Student: The target is a DUF4160 domain-containing protein from the Bacteroidota/Chlorobiota group, with this sequence: MPTILLILGWRLFFYANEGNEPIHIHARKAEMECKYWLDTDTFDVKEAFTSNMNQQSKKEIKKIIYEHFDYIVSEWSKFFKK

The starting binder is a nanobody: EVQLVESGGGLVQPGGSLRLSCAASGFTFRLFGMSWVRQAPGKGLEWIGRIRSSGSTDYNPSLQSLVTISRDNSKNTLYLQMNSLRAEDTATYYCARNLTRGLKGGRYWGQGTTVTVSS

Where does it sit?

Tutor: It covers the target's loop from Thr40 to Thr42, the flanking strand residues Asp39 and Phe43, a helical surface bearing Tyr66, Phe69, Asp70, Val73 and Ser77, and the terminal Lys82. Numbering runs sequentially along each chain, without an antibody scheme. All structures and outcomes here are computed, not measured.

Student: Call the best design so far the reference. Does Phe27Leu in the binder's CDR1 make binding tighter or looser?

Tutor: Looser, by prediction, so the starting design remains the reference. Phe27 only grazes the target's Asp70, and leucine makes no lasting contact. So faint an interaction hardly explains the loss.

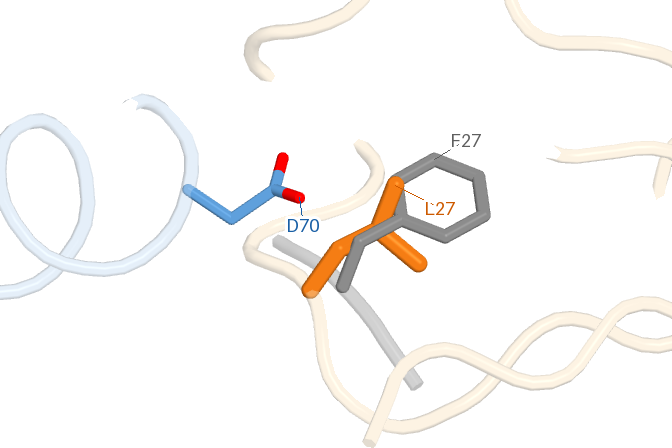
Phe27Leu is shown near Asp70, with the old side chain gray, the new one orange and target residues blue. Each close-up shows one of several predicted models, with close polar atoms joined by dashes; the text follows the consensus of the predictions, so the two can differ.

Student: Where does Gly33Asp land relative to the reference?

Tutor: Far below it in predicted binding. The backbone of Gly33, in CDR1, hydrogen bonds to the target's Thr40 backbone and to Asp41. With aspartate, the binder cannot be placed reliably, perhaps because a side chain has no room here.

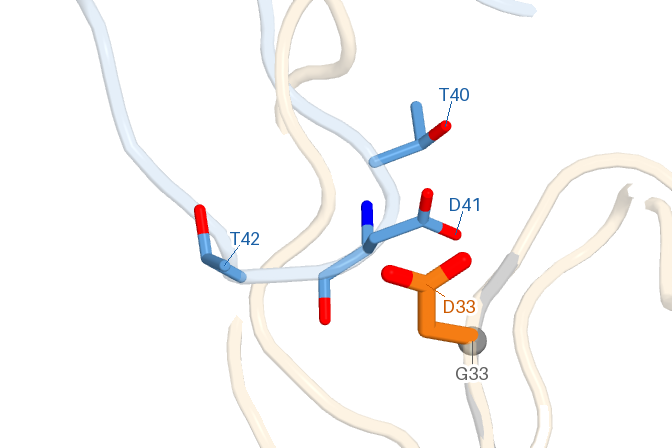
Gly33Asp is overlaid on the reference pose beside target Thr40, Asp41 and Thr42.

Student: Does Thr100Asn in CDR3 improve the fit?

Tutor: No, predicted binding is about the same, and threonine stays. Its packing against the target's Thr42 disappears, as does that of the binder's Asn98 against Asp41 and Thr42, so these contacts seem to contribute little.

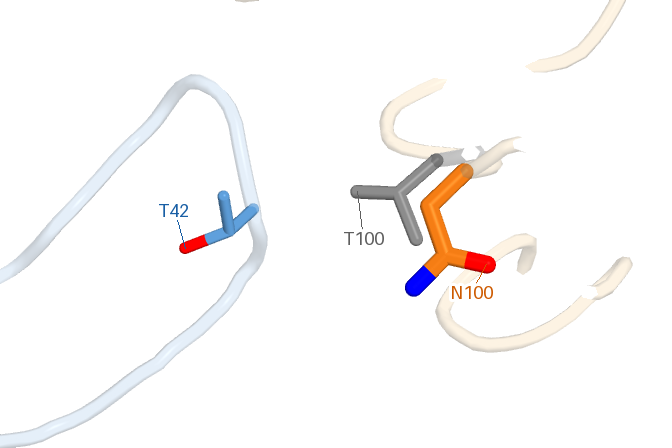
Thr100Asn is shown beside target Thr42.

Student: Is Asn98Met positive, negative or null for affinity?

Tutor: Positive, by prediction, and this design becomes the reference. Asn98, in CDR3, hydrogen bonds to the target's backbone at Thr40 and Asp41 and rests against Asp41, Thr42 and Phe43. Methionine gives up those bonds and lies against Thr40, Asp41, Phe43 and Phe69. Its flexible, nonpolar chain probably suits the two aromatic rings better than an amide does.

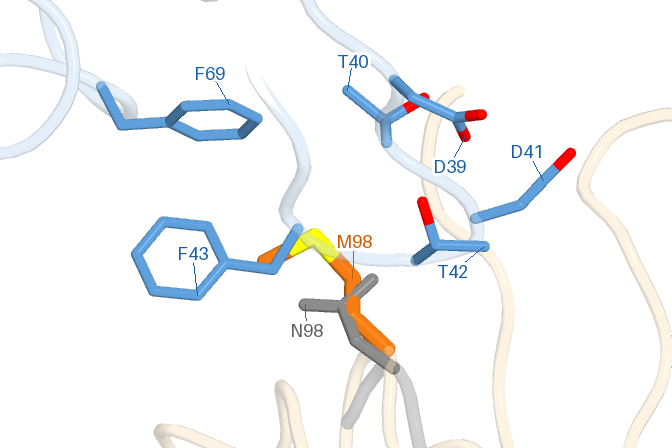
Asn98Met is shown among target Asp39 through Phe43 and Phe69.

Student: Does Phe32Trp in CDR1 disrupt association?

Tutor: Yes, modelled association weakens. Phe32 sits against the target's Thr40 and Val73. Tryptophan also reaches Phe69 and Asp70, but the binder's Met98 loses Phe69, suggesting that the bigger ring displaces a more useful contact.

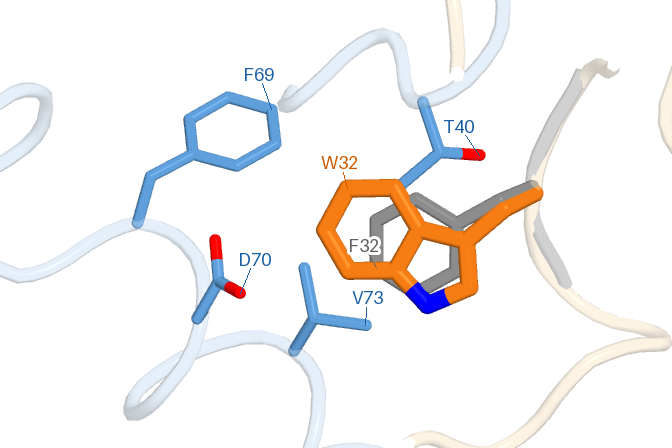
Phe32Trp is shown with target Thr40, Phe69, Asp70 and Val73.

Student: Does the Leu31Thr design bind more tightly or more loosely?

Tutor: Much more loosely, the prediction says. This CDR1 position keeps its backbone hydrogen bond to the target's Thr40 and adds packing there, while the binder's Arg107 gains a salt bridge to the target's Asp70. Those gains leave the drop unexplained.

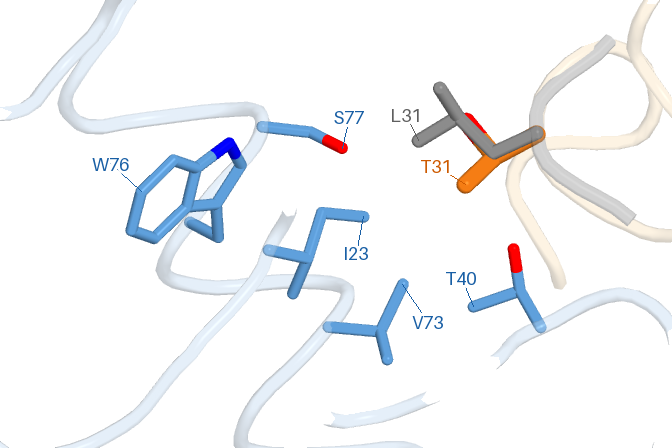
Leu31Thr is shown with target Ile23, Thr40, Val73, Trp76 and Ser77.

Student: Where does Gly105Met in CDR3 rank?

Tutor: Far below the reference, as computed. Glycine brushes the target's Thr42 and Phe43, whereas methionine finds no stable partner, and the binder's Met98 loses touch with Thr40 and Phe69. A side chain here may reshape CDR3.

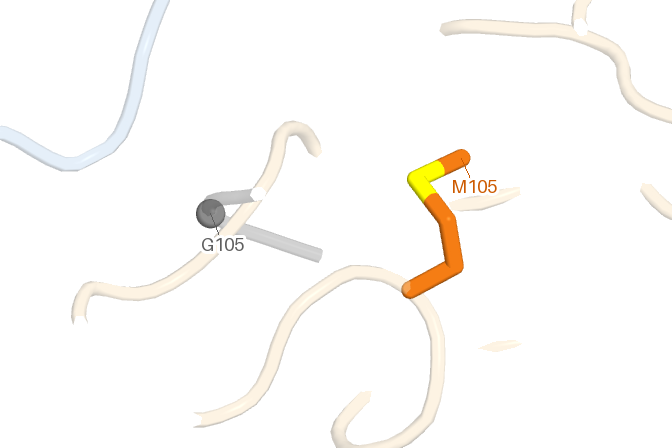
Gly105Met is shown with the old binder overlaid on the new pose and no target residue close enough to draw.

Student: Does Leu31Gln improve complementarity?

Tutor: No, predicted binding worsens. Glutamine keeps the backbone bond to the target's Thr40, leans on Val73, and hydrogen bonds to Ser77 and the Lys82 backbone. Both polar replacements thus add contacts yet fare worse. Leucine may support the loop's shape, or cost less to remove from water.

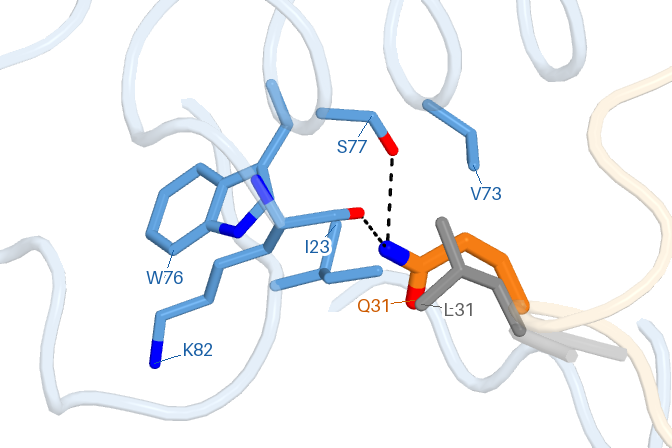
Leu31Gln is shown with target Ile23, Val73, Trp76, Ser77 and Lys82.

Student: How does Arg97Gln in CDR3 rate for affinity?

Tutor: Null, by prediction, so arginine stays. Its salt bridge to the target's Asp70 becomes a hydrogen bond. Meanwhile the binder's Phe32 meets Asp70, and its Arg107 bonds to the target's backbone at Tyr66 and Glu67, which may compensate.

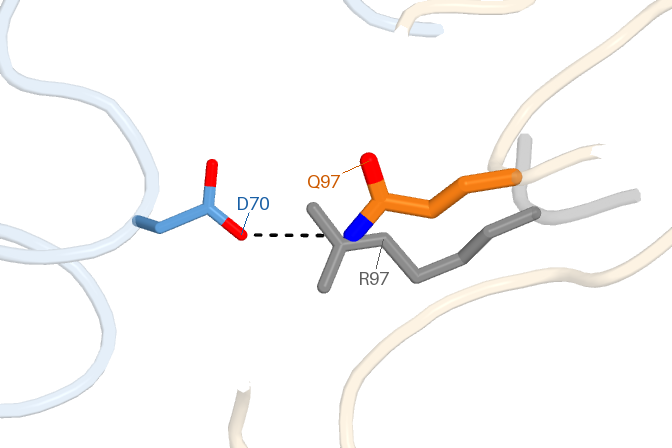
Arg97Gln is shown beside target Asp70.

Student: Does Met98Ile disturb association?

Tutor: Yes, it is expected to weaken. Isoleucine touches the target's Thr40, Thr42 and Phe43 but loses Asp41 and Phe69. Being nonpolar is apparently not enough, since this shorter, branched chain lacks methionine's reach.

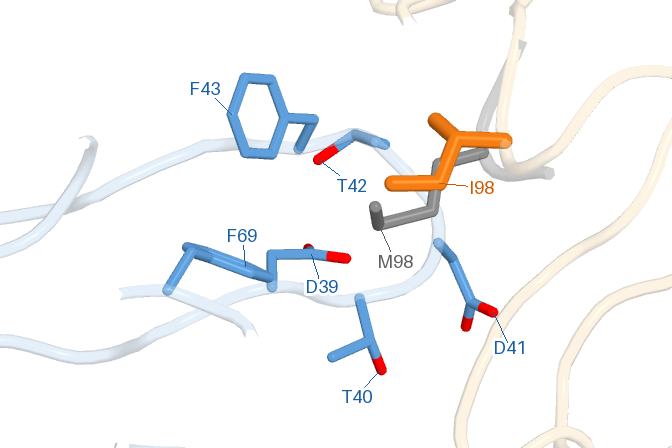
Met98Ile is shown among target Asp39 through Phe43 and Phe69.

Student: Is binding tighter or looser with Tyr108His?

Tutor: Neither; it is predicted to be about the same, and tyrosine stays. This CDR3 residue has no persistent target contact, and histidine only skims the target's Asp70, so little changes at the interface.

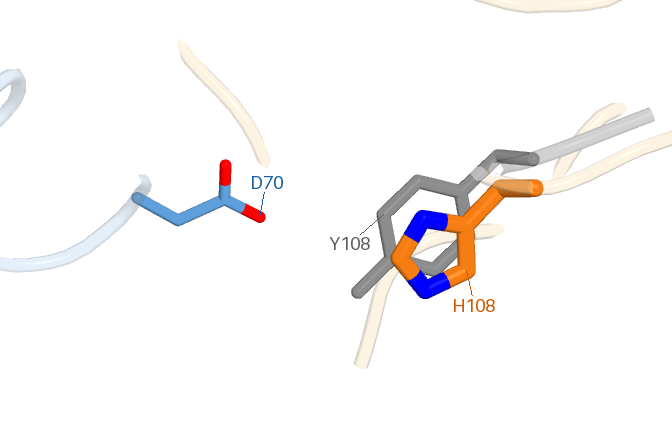
Tyr108His is shown near target Asp70.

Student: Where does Gly33Trp land?

Tutor: Far below the reference in the predictions. Glycine's backbone bonds to the target's Thr40 and Asp41 require a close approach, which a bulky ring probably blocks. No dependable binding arrangement emerges.

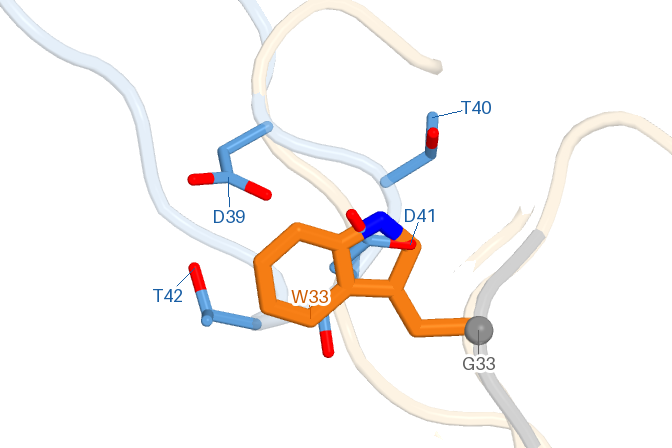
Gly33Trp is overlaid on the reference pose beside target Asp39 through Thr42.

Student: Does Met98Trp give a better fit?

Tutor: No, computed binding worsens greatly. Tryptophan retains contact with the target's Asp41, Phe43 and Phe69, adds Thr42, and trades packing against Thr40 for a hydrogen bond to its backbone. That does not explain so large a loss, though the rigid ring may fit only with strain.

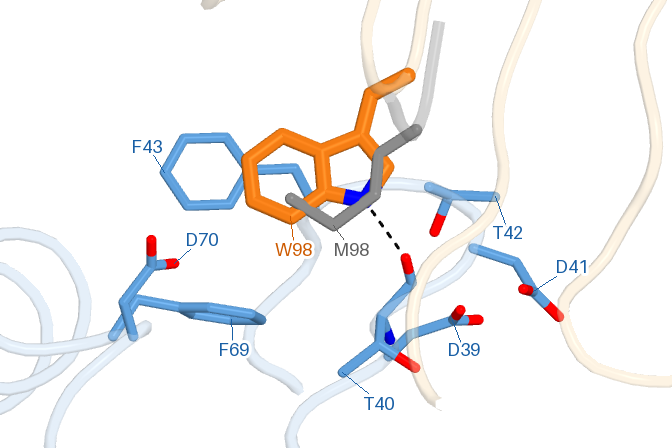
Met98Trp is shown among target Asp39 through Phe43, Phe69 and Asp70.

Student: Is Arg30Lys in CDR1 positive, negative or null?

Tutor: Null for predicted affinity, so arginine remains. Its hydrogen bond to the backbone of the target's Lys82 gives way to a glancing contact, suggesting that this bond matters little.

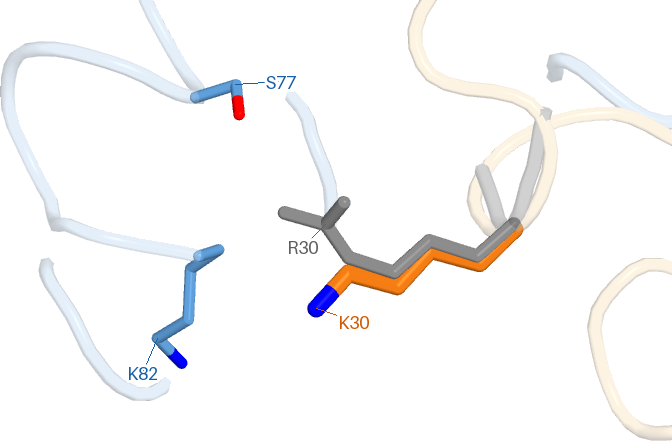
Arg30Lys is shown with target Ser77 and Lys82.

Student: Does Ser53Lys in CDR2 disrupt association?

Tutor: No, modelled association improves, and this design, which also carries Met98, becomes the reference. Serine hydrogen bonds to the target's Asp41 through both backbone and side chain. Lysine keeps the backbone bond, forms a salt bridge with Asp41 and hydrogen bonds to Thr40. Its length and positive charge plausibly suit this acidic loop.

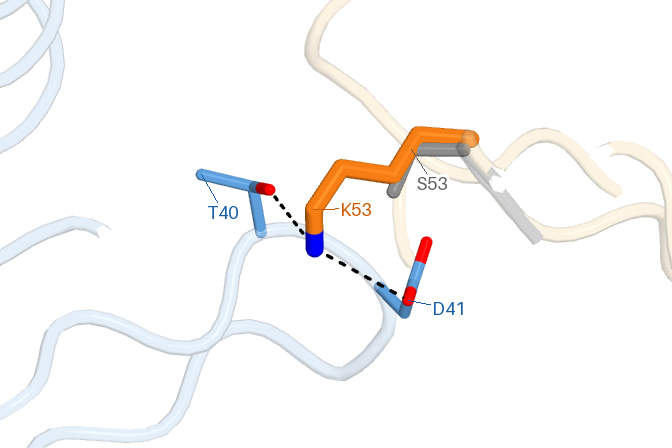
Ser53Lys is shown beside target Thr40 and Asp41.

Student: Does Phe27Tyr tighten or loosen binding?

Tutor: Neither, as predicted, and phenylalanine stays. Neither ring holds a lasting contact with the target in this setting. Since leucine fares worse, an aromatic ring may help support CDR1 itself.

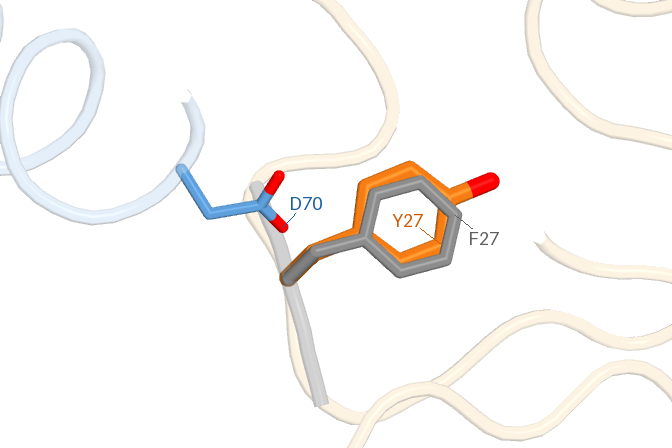
Phe27Tyr is shown near target Asp70.

Student: Where does Phe32Trp land now that the binder has Lys53?

Tutor: Below the reference again in predicted binding. Tryptophan adds the target's Phe69 and Asp70 to Thr40 and Val73, while the binder's Met98 again loses Phe69. The repetition supports the idea that the two side chains compete for space.

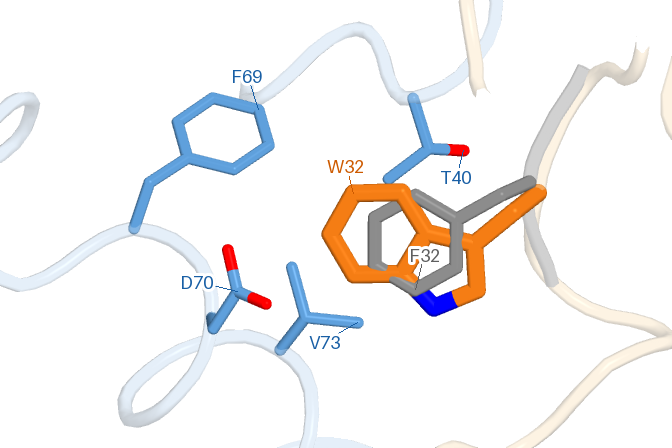
Phe32Trp is shown with target Thr40, Phe69, Asp70 and Val73.

Student: Does Gly33Lys improve complementarity?

Tutor: No, predicted binding is far worse. Where glycine bonds to the target's Thr40 and Asp41, lysine yields no trustworthy placement. A charge opposite to that of Asp41 apparently cannot make up for the crowding.

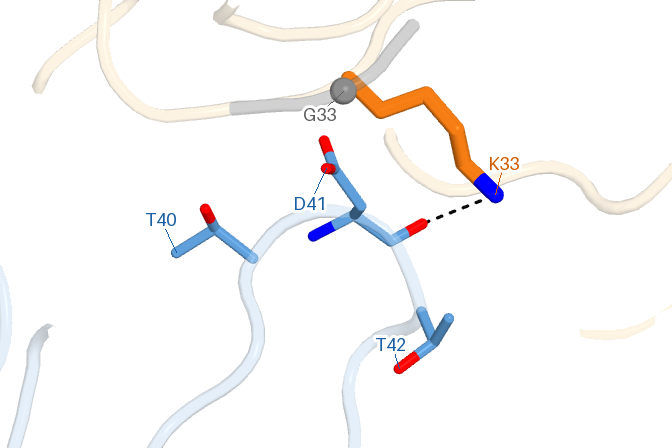
Gly33Lys is overlaid on the reference pose beside target Thr40, Asp41 and Thr42.

Student: How does Gly33Arg rate for affinity?

Tutor: Strongly negative, by prediction. Again no reliable arrangement replaces glycine's bonds to the target's Thr40 and Asp41. Acidic, aromatic and basic replacements all fail, which points to space or backbone shape more than charge.

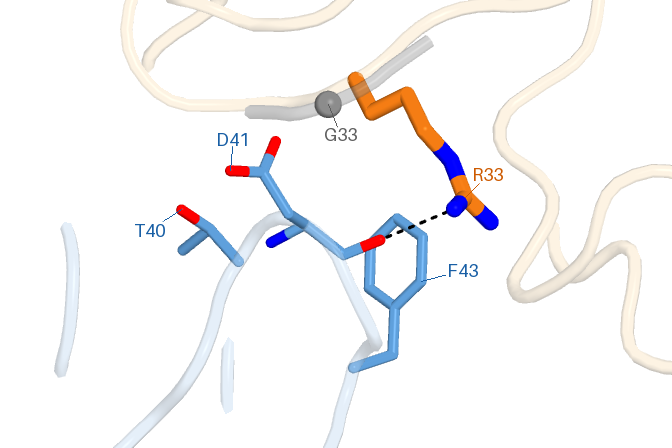
Gly33Arg is overlaid on the reference pose beside target Thr40, Asp41 and Phe43.

Student: Which design is best overall?

Tutor: The one combining Asn98Met and Ser53Lys. Its predicted binding is far better than the starting design's, and its interface is modelled with confidence. Its sequence is: EVQLVESGGGLVQPGGSLRLSCAASGFTFRLFGMSWVRQAPGKGLEWIGRIRKSGSTDYNPSLQSLVTISRDNSKNTLYLQMNSLRAEDTATYYCARMLTRGLKGGRYWGQGTTVTVSS

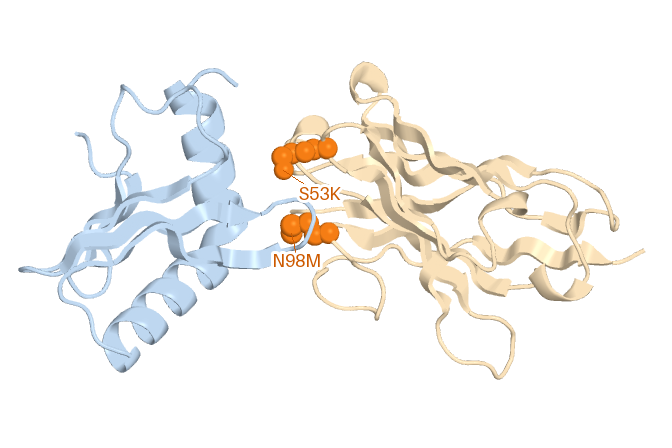
The final complex is shown with the target pale blue, the binder pale orange, and the side chains from Asn98Met and Ser53Lys as orange spheres.

Student: What does this target want from a binder?

Tutor: The predictions favor a close grip on its Thr40 and Asp41. On the binder, that means backbone hydrogen bonds from Leu31 and Gly33, Arg52 resting against Asp41, and a long, positive side chain at 53 to pair with that acid. They also favor flexible, nonpolar methionine at 98, reaching the target's Phe43 and Phe69, with phenylalanine at 32 against Thr40 and Val73. The target's Asp70 accepts either arginine or glutamine at binder position 97, and positions 30, 100 and 108 tolerate the mutations tried.

The predictions argue against replacing the binder's Gly33, adding bulk at Gly105, making Leu31 polar, removing the ring at 27, or putting tryptophan at 32 or 98 or isoleucine at 98. Extra contacts alone are a poor guide, because several designs gain them and are still predicted to bind more weakly.